# Designing an antibody against archaeal Gar1

Our target was Gar1, an archaeal protein of the H/ACA RNA-protein complex, and our binder was an antibody Fv.

Target sequence: MLLFKSMGLLGKVLHLSKSGNIIVSSSKIRKLPRTGAKTFDSDRNTVGKISEVFGPVSSPYISVKPVKKDNDTLLGKMVYV

Starting design: VH: QVQLQHSGGGLEQPGGSLRISCAASGFNFDDYGSSWVRQAPGKGLQWVSTIIPDPEDTHYADSVRGRFTVSRDTSKNMVYLQMNSLRVEDTALYYCVKSRDTRQFWGQGTLVTVSS VL: DIQMTQSPATLSVSPGETVTLSCRASQSIDNFLAWYRHKAGQAPMILVSGASNRHSGAPARFSGSGYGTEFTLTITSLQSEDFAVYYCLQYFTFSTTFGQGTKVEVK

A model of the two together, with the target as the first chain:
């Protein structure tokens, strides 16, 4: 990315939940995103919408309800808002 | 006085490895993204790789993914590009670029030549 | 990947003329488009980002326009340093791509 910020980093995908939601580890987020916000991969494909924010105040986890069913390829990848 | 100083270029054979470096001085680049952009002889500019700090986020052009690794050493104000499994088409002048918001700084480039 | 196509490939003009360079994206990139000038023997120089936002250090004679897939750079009253190669760049995705360049040369 030669120019700064076409998308803001949300965090790294840790795992899928039992219900199939994508669990993102957020670190050093200054402003928590809103529930319902769209999320994207590095190619600006829609990953899903934020359903909840939970866990430690300083490094919360973010649950994303995905737009598609099979998300194993996102494990370890970054997600953006 | 801002300076982006290149090092590590040279001649290598296909299949070989080379590490090129970019040293920054005269400015605080801790919050800057760092990119490598190359230009092959007679060709246009091609983005190669980017590293964004804190938390670290790296990106690669498809043509180099799996072969090149971008990294940084913040304590030394250095950015590196480790180039493995070199190919003839990797021959180019490699530029180091520092960018944040609307500010950009470009080095003068280092030449990498890959030939048998 | 998003392909960026520039036209014309080469433009032969005289100093003082006004020229318009074109850049087309293979899909919408909103306004995430930058323009660069690259003089031989020098590092590239950013002129415009956000399709129309002139960078500090870029002369006022440069102006950019466009949204979506079609973008232009206009250079009024060409100066000697403007005979160079110009690149557009999309940064809509992290897999950012340059166009192939437009060479502006003296007639």
């Amino acid at each position: 990315m030669l120019l700064f910020k076409s998308m803001g980093l949300l965090g790294k995908v840790l795992h899928l939940s039992k219900s199939g939601n994508i669990i993102v580890s957020s670190s050093k987020i200054r402003k928590l995103p809103r529930t319902g916000a769209k999320t994207f991969d590095s190619d600006r494909n829609t990953v899903g919408k934020i359903s909840e924010v939970f866990g430690p105040v300083s490094s919360p986890y973010i649950s994303v309800k995905p737009v598609k069913k099979d998300n194993d390829t996102l494990l370890g990848k970054m997600v953006y808002v | 006085q801002v300076q982006l100083q290149h090092s590590g270029g040279g001649l290598e054979q296909p299949g070989g490895s080379l590490r090129i470096s970019c040293a920054a001085s005269g400015f605080n680049f801790d919050d800057y993204g760092s990119s490598w952009v190359r230009q092959a002889p007679g060709k246009g500019l091609q983005w190669v790789s980017t590293i964004i700090p804190d938390p670290e986020d790296t990106h690669y052009a498809d043509s180099v993914r799996g072969r090149f690794t971008v990294s940084r050493d913040t304590s030394k104000n250095m950015v590196y590009l480790q180039m493995n499994s070199l190919r003839v088409e990797d021959t180019a002048l490699y530029y180091c670029v520092k960018s944040r918001d609307t500010r950009q700084f470009w080095g003068q480039g280092t030449l990498v030549t890959v030939s048998s | 990947d998003i392909q960026m196509t520039q036209s014309p490939a080469t433009l032969s003009v005289s100093p003082g003329e006004t020229v318009t360079l074109s850049c087309r994206a293979s899909q919408s990139i909103d306004n995430f488009l930058a323009w660069y000038r690259h003089k031989a023997g020098q590092a590239p120089m950013i002129l415009v980002s956000g399709a129309s936002n002139r960078h500090s250090g870029a002369p006022a004679r440069f102006s950019g326009s466009g949204y979506g897939t079609e973008f232009t750079l206009t250079i009024t009253s060409l100066q000697s340093e403007d005979f160079a190669v110009y690149y557009c760049l999309q940064y809509f995705t992290f897999s950012t791509t340059f166009g192939q360049g437009t060479k502006v040369e003296v007639k």

The starting site included Gar1's N-terminal stretch, its S42–R44 loop and the strand residues L9 and Y80. Binder residues are marked VH or VL, unmarked residues are Gar1's, and numbering runs sequentially along each chain. Every structure and binding effect here was computed, not measured. In each round, a script made substitutions in the baseline, the best design so far.

## Round 1: VH R100K and VL F92Q/F94N

We began with two CDR-L3 aromatics. VL F92 packed against R44 and hydrogen-bonded to it through its own backbone. VL F94 lay against M7, S42 and Y80, pairing backbones with S42. VH R100 had no steady contact.

The set seemed to hurt predicted binding badly, leaving no reliable pose. Polar amides may have been poor replacements for those packing surfaces.

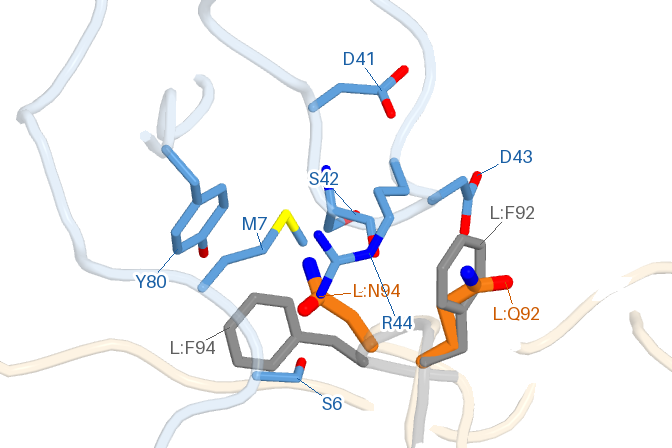
VL F92Q/F94N overlaid on the baseline pose near M7, R44 and Y80, with old side chains gray, new ones orange and target residues blue. Dashes in these pictures mark polar contacts in a single prediction; a bond that most other predictions lack is treated as absent in the text.

## Round 2: VH H59M/V97L and VL F92Y

VH H59 hydrogen-bonded to Y80, VL F92 rested on R44, and VH V97 had no lasting contact.

These substitutions appeared to diminish modeled affinity sharply, and no dependable pose emerged. Methionine could hardly reproduce the histidine's hydrogen bond, one possible cause.

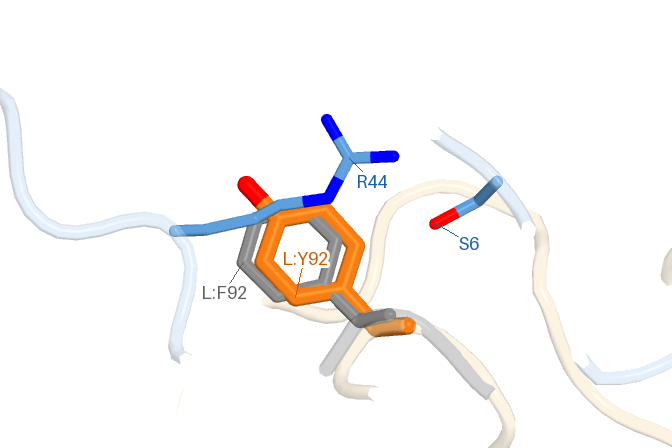
VL F92Y with S6 and R44.

## Round 3: VH D101E and VL S49L

VH D101 had no steady contact, while the framework residue VL S49 grazed L3.

For this binder, predicted association was on par with the baseline, which we kept. VL L49 and VL I46 packed on F4, VH E101 brushed it, and VH S99 met L3. But VL Y91 lost L3, so gains and losses may have canceled.

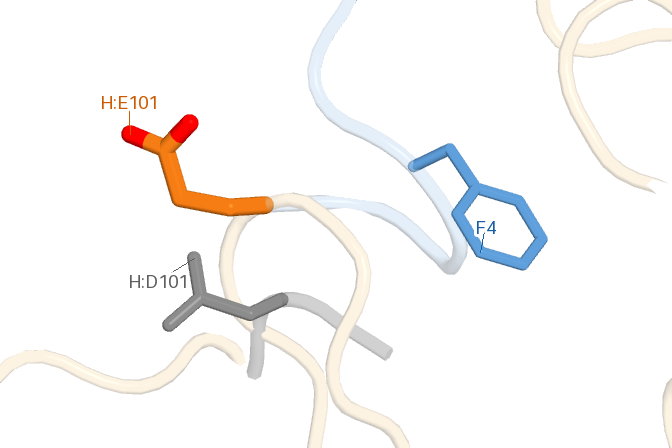
VH D101E beside F4.

## Round 4: VH E56R and VL F94I

VH E56 lightly touched M78, and VL F94 sat against M7, S42 and Y80.

In our screen, the pair was predicted to weaken binding greatly, with no credible pose. Either the charge reversal near a lysine-rich target or isoleucine's branching close to the backbone could have been responsible.

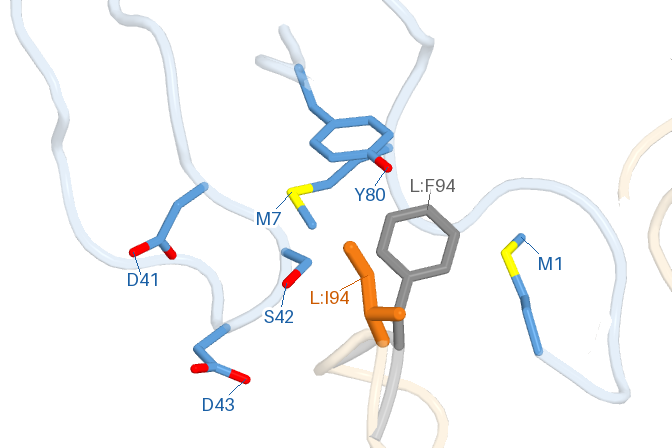
VL F94I overlaid on the baseline pose near M7, S42 and Y80.

## Round 5: VH D31W/V97W

Neither VH D31 in CDR-H1 nor VH V97 at the base of CDR-H3 touched Gar1 consistently.

Together, the tryptophans probably impaired binding severely, by our prediction. The pose became uncertain, perhaps because there was no room for so much bulk.

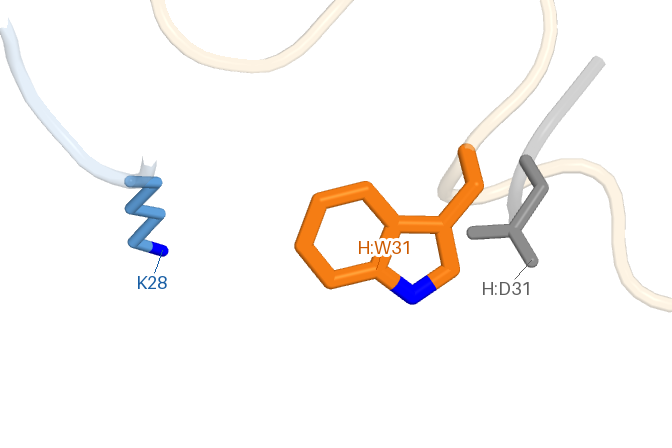
VH D31W overlaid on the baseline pose near K28.

## Round 6: VH R100T and VL F94V

VH R100 had no regular partner, whereas VL F94 covered M7, S42 and Y80.

The computed verdict was strongly destabilizing for binding, without a trustworthy pose. Valine may have been too short to span that patch.

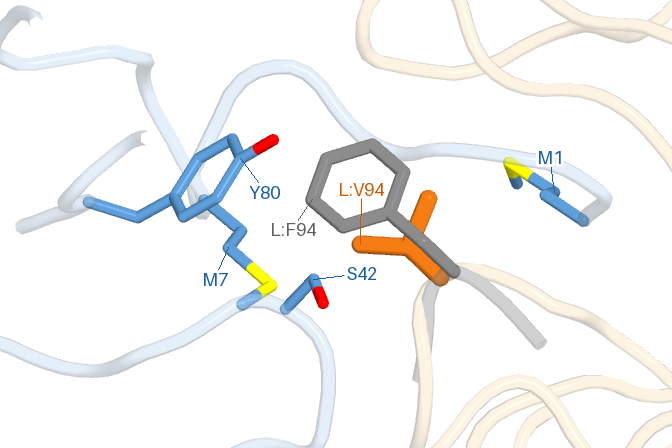
VL F94V with M1, M7, S42 and Y80.

## Round 7: VL L89R/T93N/F94L

All three lay in CDR-L3. VL L89 had no steady contact, VL T93 packed on D43, and VL F94 occupied its patch beside Y80.

The trio seemed to hurt predicted binding greatly, and the complex was unresolved. A charge at the loop's normally sheltered base was a plausible, unproven cause.

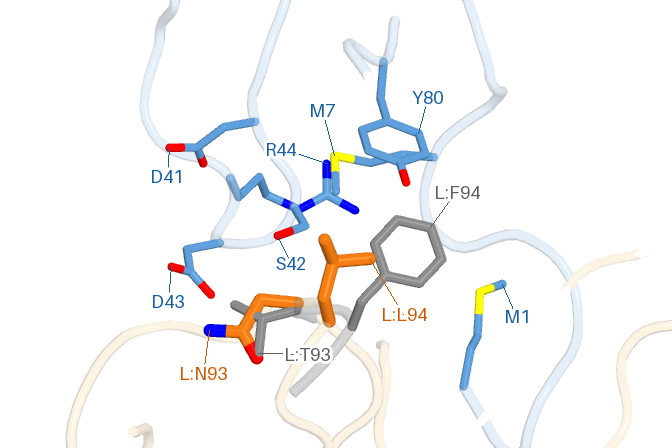
VL T93N/F94L overlaid on the baseline pose near M7, D43 and Y80.

## Round 8: VH D30S/I52L and VL T96S

None of VH D30, VH I52 or VL T96 had a persistent target contact.

The combination appeared to diminish modeled affinity drastically, yielding no reliable pose. The contacts offered no explanation.

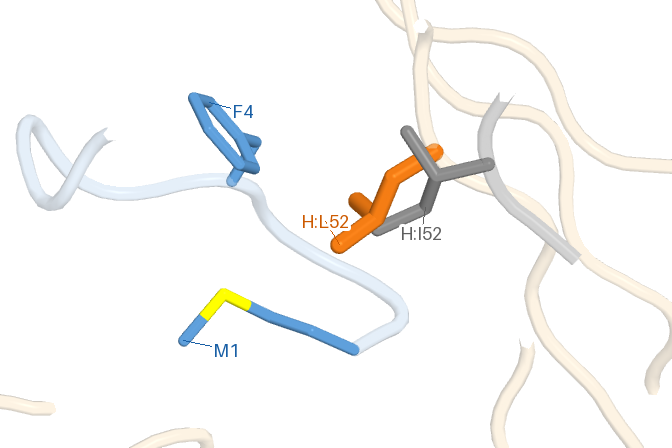
VH I52L with M1 and F4.

## Round 9: VH D57S and VL F94L/T96A

VH D57 packed on Y80 and hydrogen-bonded to it. VL F94 touched Y80 too, along with M7 and S42, while VL T96 had no steady partner.

Predicted association was disfavored relative to the baseline. The pose shifted: VL L94 and VL A96 packed on M1, and VH S57 only skimmed S42–R44. Both VH hydrogen bonds to Y80, from positions 57 and 59, disappeared, which may explain the decline.

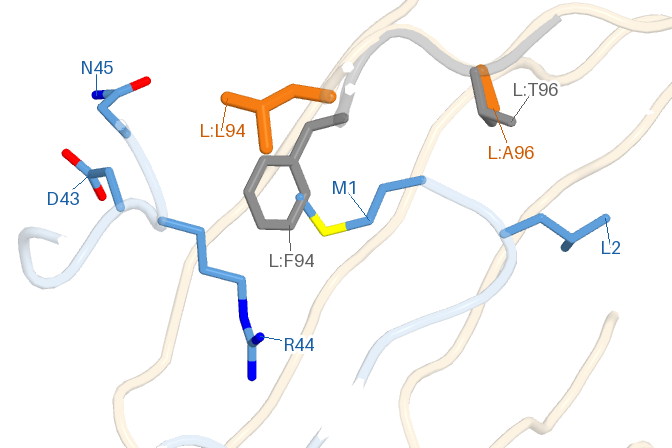
VL F94L/T96A near M1 and L2, with the old binder overlaid on the new pose.

## Round 10: VL F32Y/L89R/F92M

VL F32 packed on S6 and VL F92 on R44, while VL L89 had no stable contact.

These were predicted to weaken binding markedly, with no convincing pose. Arginine at VL 89 was again a suspect, as was losing the ring beside R44.

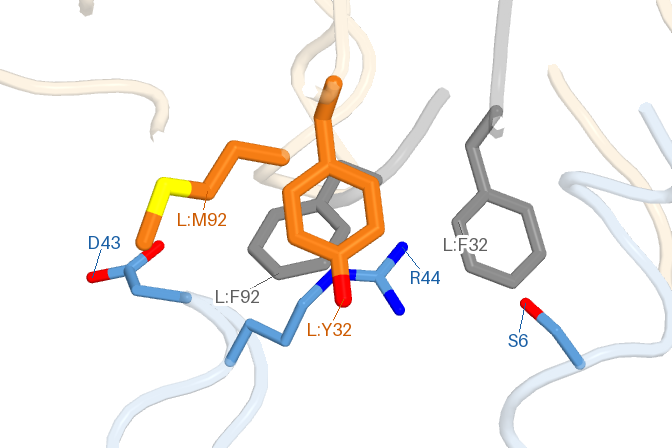
VL F32Y/F92M with S6, D43 and R44.

## Round 11: VH P53D and VL F92Y/F94L

VH P53 in CDR-H2 had no steady contact. VL F92 engaged R44, and VL F94 engaged M7, S42 and Y80.

By our prediction, this set probably improved binding, and it became the baseline. VL Y92 and VL L94 kept their predecessors' contacts, and VH D53 made no lasting ones, so contacts did not explain the gain. Both VL substitutions had appeared in poorer variants, suggesting that their companions mattered.

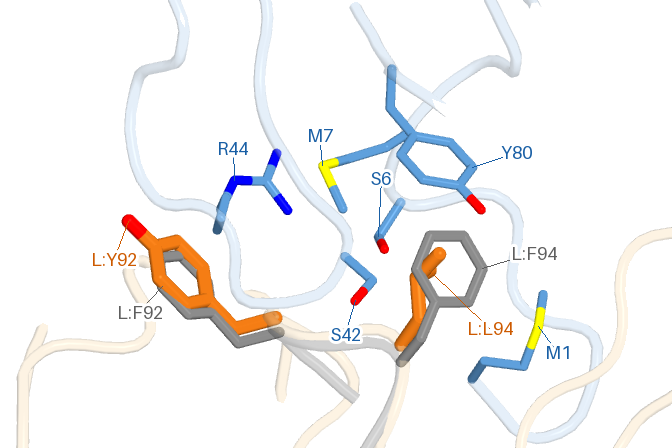
VL F92Y/F94L with M7, S42, R44 and Y80.

## Round 12: VL S49K/Y92I

VL S49 now had no steady contact, while VL Y92 packed on R44 and made a backbone hydrogen bond to it.

The computed verdict was heavily destabilizing, with no dependable pose. Isoleucine lacked a flat face for arginine, and lysine may have been unwelcome near Gar1's greasy N-terminal stretch.

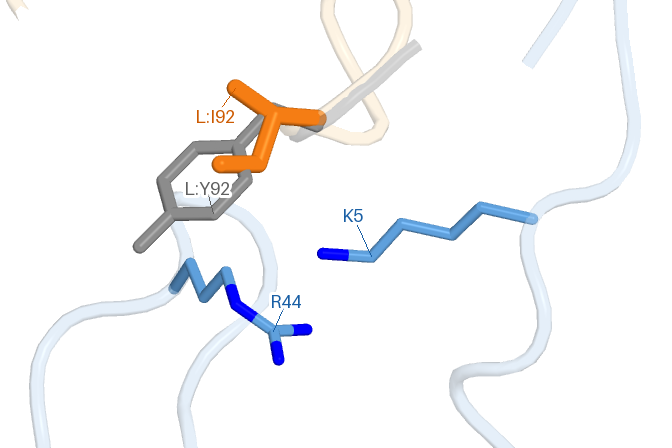
VL Y92I with K5 and R44.

## Round 13: VH I52G/V97I

Neither VH I52 nor VH V97 contacted Gar1 consistently.

The pair seemed to help predicted binding, and we carried it forward. VH I97 packed on F4 and VH G52 grazed K5, while VH D57 gained a salt bridge with K5 and VH D54 packed on L9. Glycine may have made room, while isoleucine extended valine's reach and, unlike leucine or tryptophan, kept its branching.

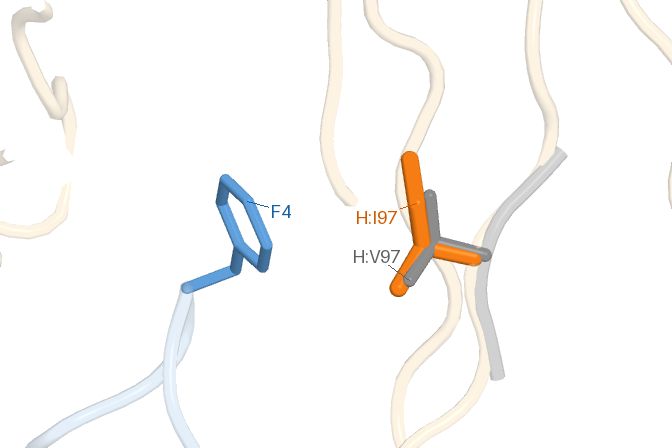
VH V97I beside F4, with the old binder overlaid on the new pose.

## Round 14: VH T50D and VL T96S

VH T50 in CDR-H2 brushed F4, and VL T96 packed against it.

These appeared to enhance modeled affinity and gave us a new baseline. The pose shifted. VH D50 packed on M1 and L2, hydrogen-bonding to L2's backbone, while VL S96 packed on M1 and bonded to its backbone. VH W47, VH S35 and VH Y32 picked up M1, L3 and K5, respectively. Anchoring the exposed backbone with short polar groups apparently outweighed the losses, including the K5 salt bridge.

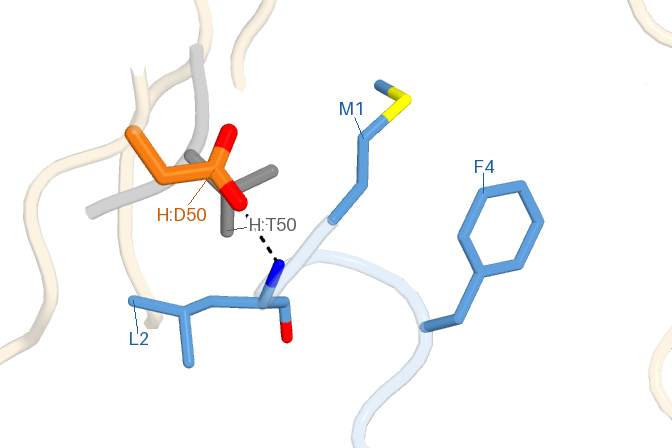
VH T50D with M1, L2 and F4.

## Round 15: VH S34L/T58L and VL A34V

VH S34 grazed L3, VH T58 had no steady contact, and VL A34 packed on F4.

Predicted association was less favorable than the baseline's. VL V34 still met F4 and VH L34 brushed L2, but VH Y32, VH S35 and VH H59 lost their packing on K5, L3 and L2. The larger side chains may have disturbed a snug fit.

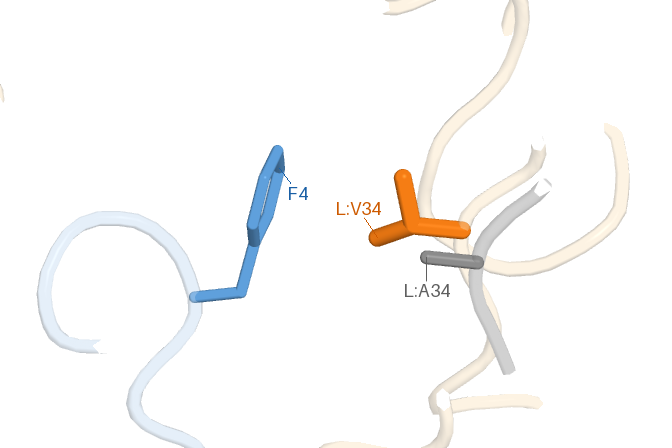
VL A34V beside F4.

## Round 16: VH D101G/Q104N

In CDR-H3, the backbone of VH D101 hydrogen-bonded to K5, and VH Q104 lightly touched F4.

The pair was predicted to weaken binding greatly. The pose moved, and both new residues merely skimmed the L2–F4 helix. The K5 bond vanished, as did some packing on M1, L2 and K5. Glycine may have loosened the loop.

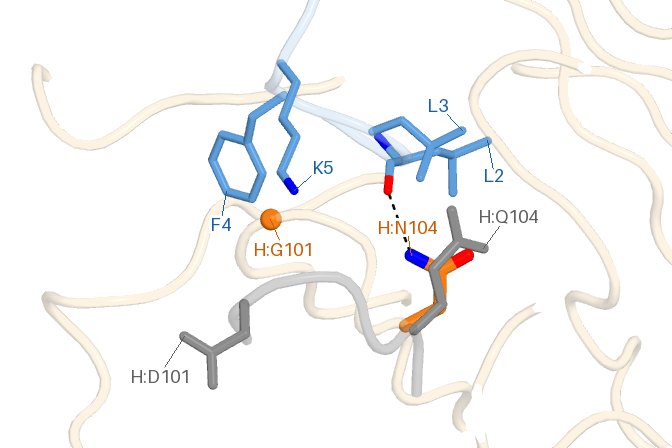
VH D101G/Q104N with L2, L3, F4 and K5.

## What Gar1 wants from a binder

The best design came from round 14, carrying VH T50D/I52G/P53D/V97I and VL F92Y/F94L/T96S. It was predicted to bind far better than the start, with a confidently modeled interface.

Final design: VH: QVQLQHSGGGLEQPGGSLRISCAASGFNFDDYGSSWVRQAPGKGLQWVSDIGDDPEDTHYADSVRGRFTVSRDTSKNMVYLQMNSLRVEDTALYYCIKSRDTRQFWGQGTLVTVSS VL: DIQMTQSPATLSVSPGETVTLSCRASQSIDNFLAWYRHKAGQAPMILVSGASNRHSGAPARFSGSGYGTEFTLTITSLQSEDFAVYYCLQYYTLSSTFGQGTKVEVK

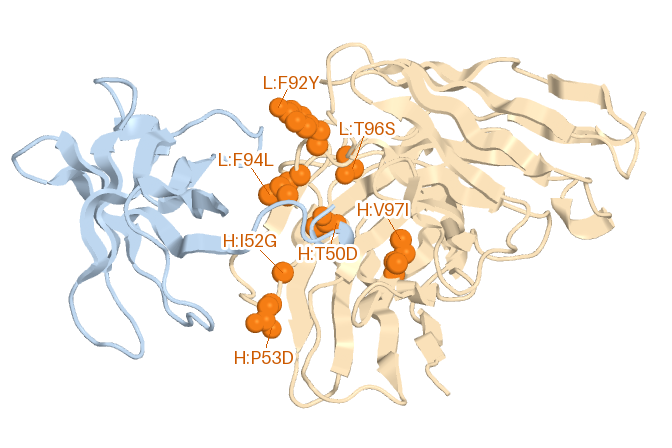
The final complex, with Gar1 pale blue, the binder pale orange and substituted side chains as orange spheres.

Since substitutions always came in groups, the lessons for single positions remained inferences. The predictions favored enclosing Gar1's N-terminus, with short polar residues at VH 50 and VL 96 binding its backbone. Around them, VH W47 and VL L89 covered M1, VH I97 met L3, and VL A34, VL I46 and VL Y91 surrounded F4.

Further along, they favored an aromatic at VL 92 against R44, leucine at VL 94 against L2, M7 and Y80, and hydrogen-bonding side chains at VH 57 and VH 59 for Y80. VH E56 added a salt bridge with K12.

They disfavored combinations with polar or beta-branched residues at VL 94, a nonaromatic VL 92, positive charge at VL 49, VL 89 or VH 56, extra bulk at either chain's position 34, tryptophan at VH 97, or glycine at VH 101.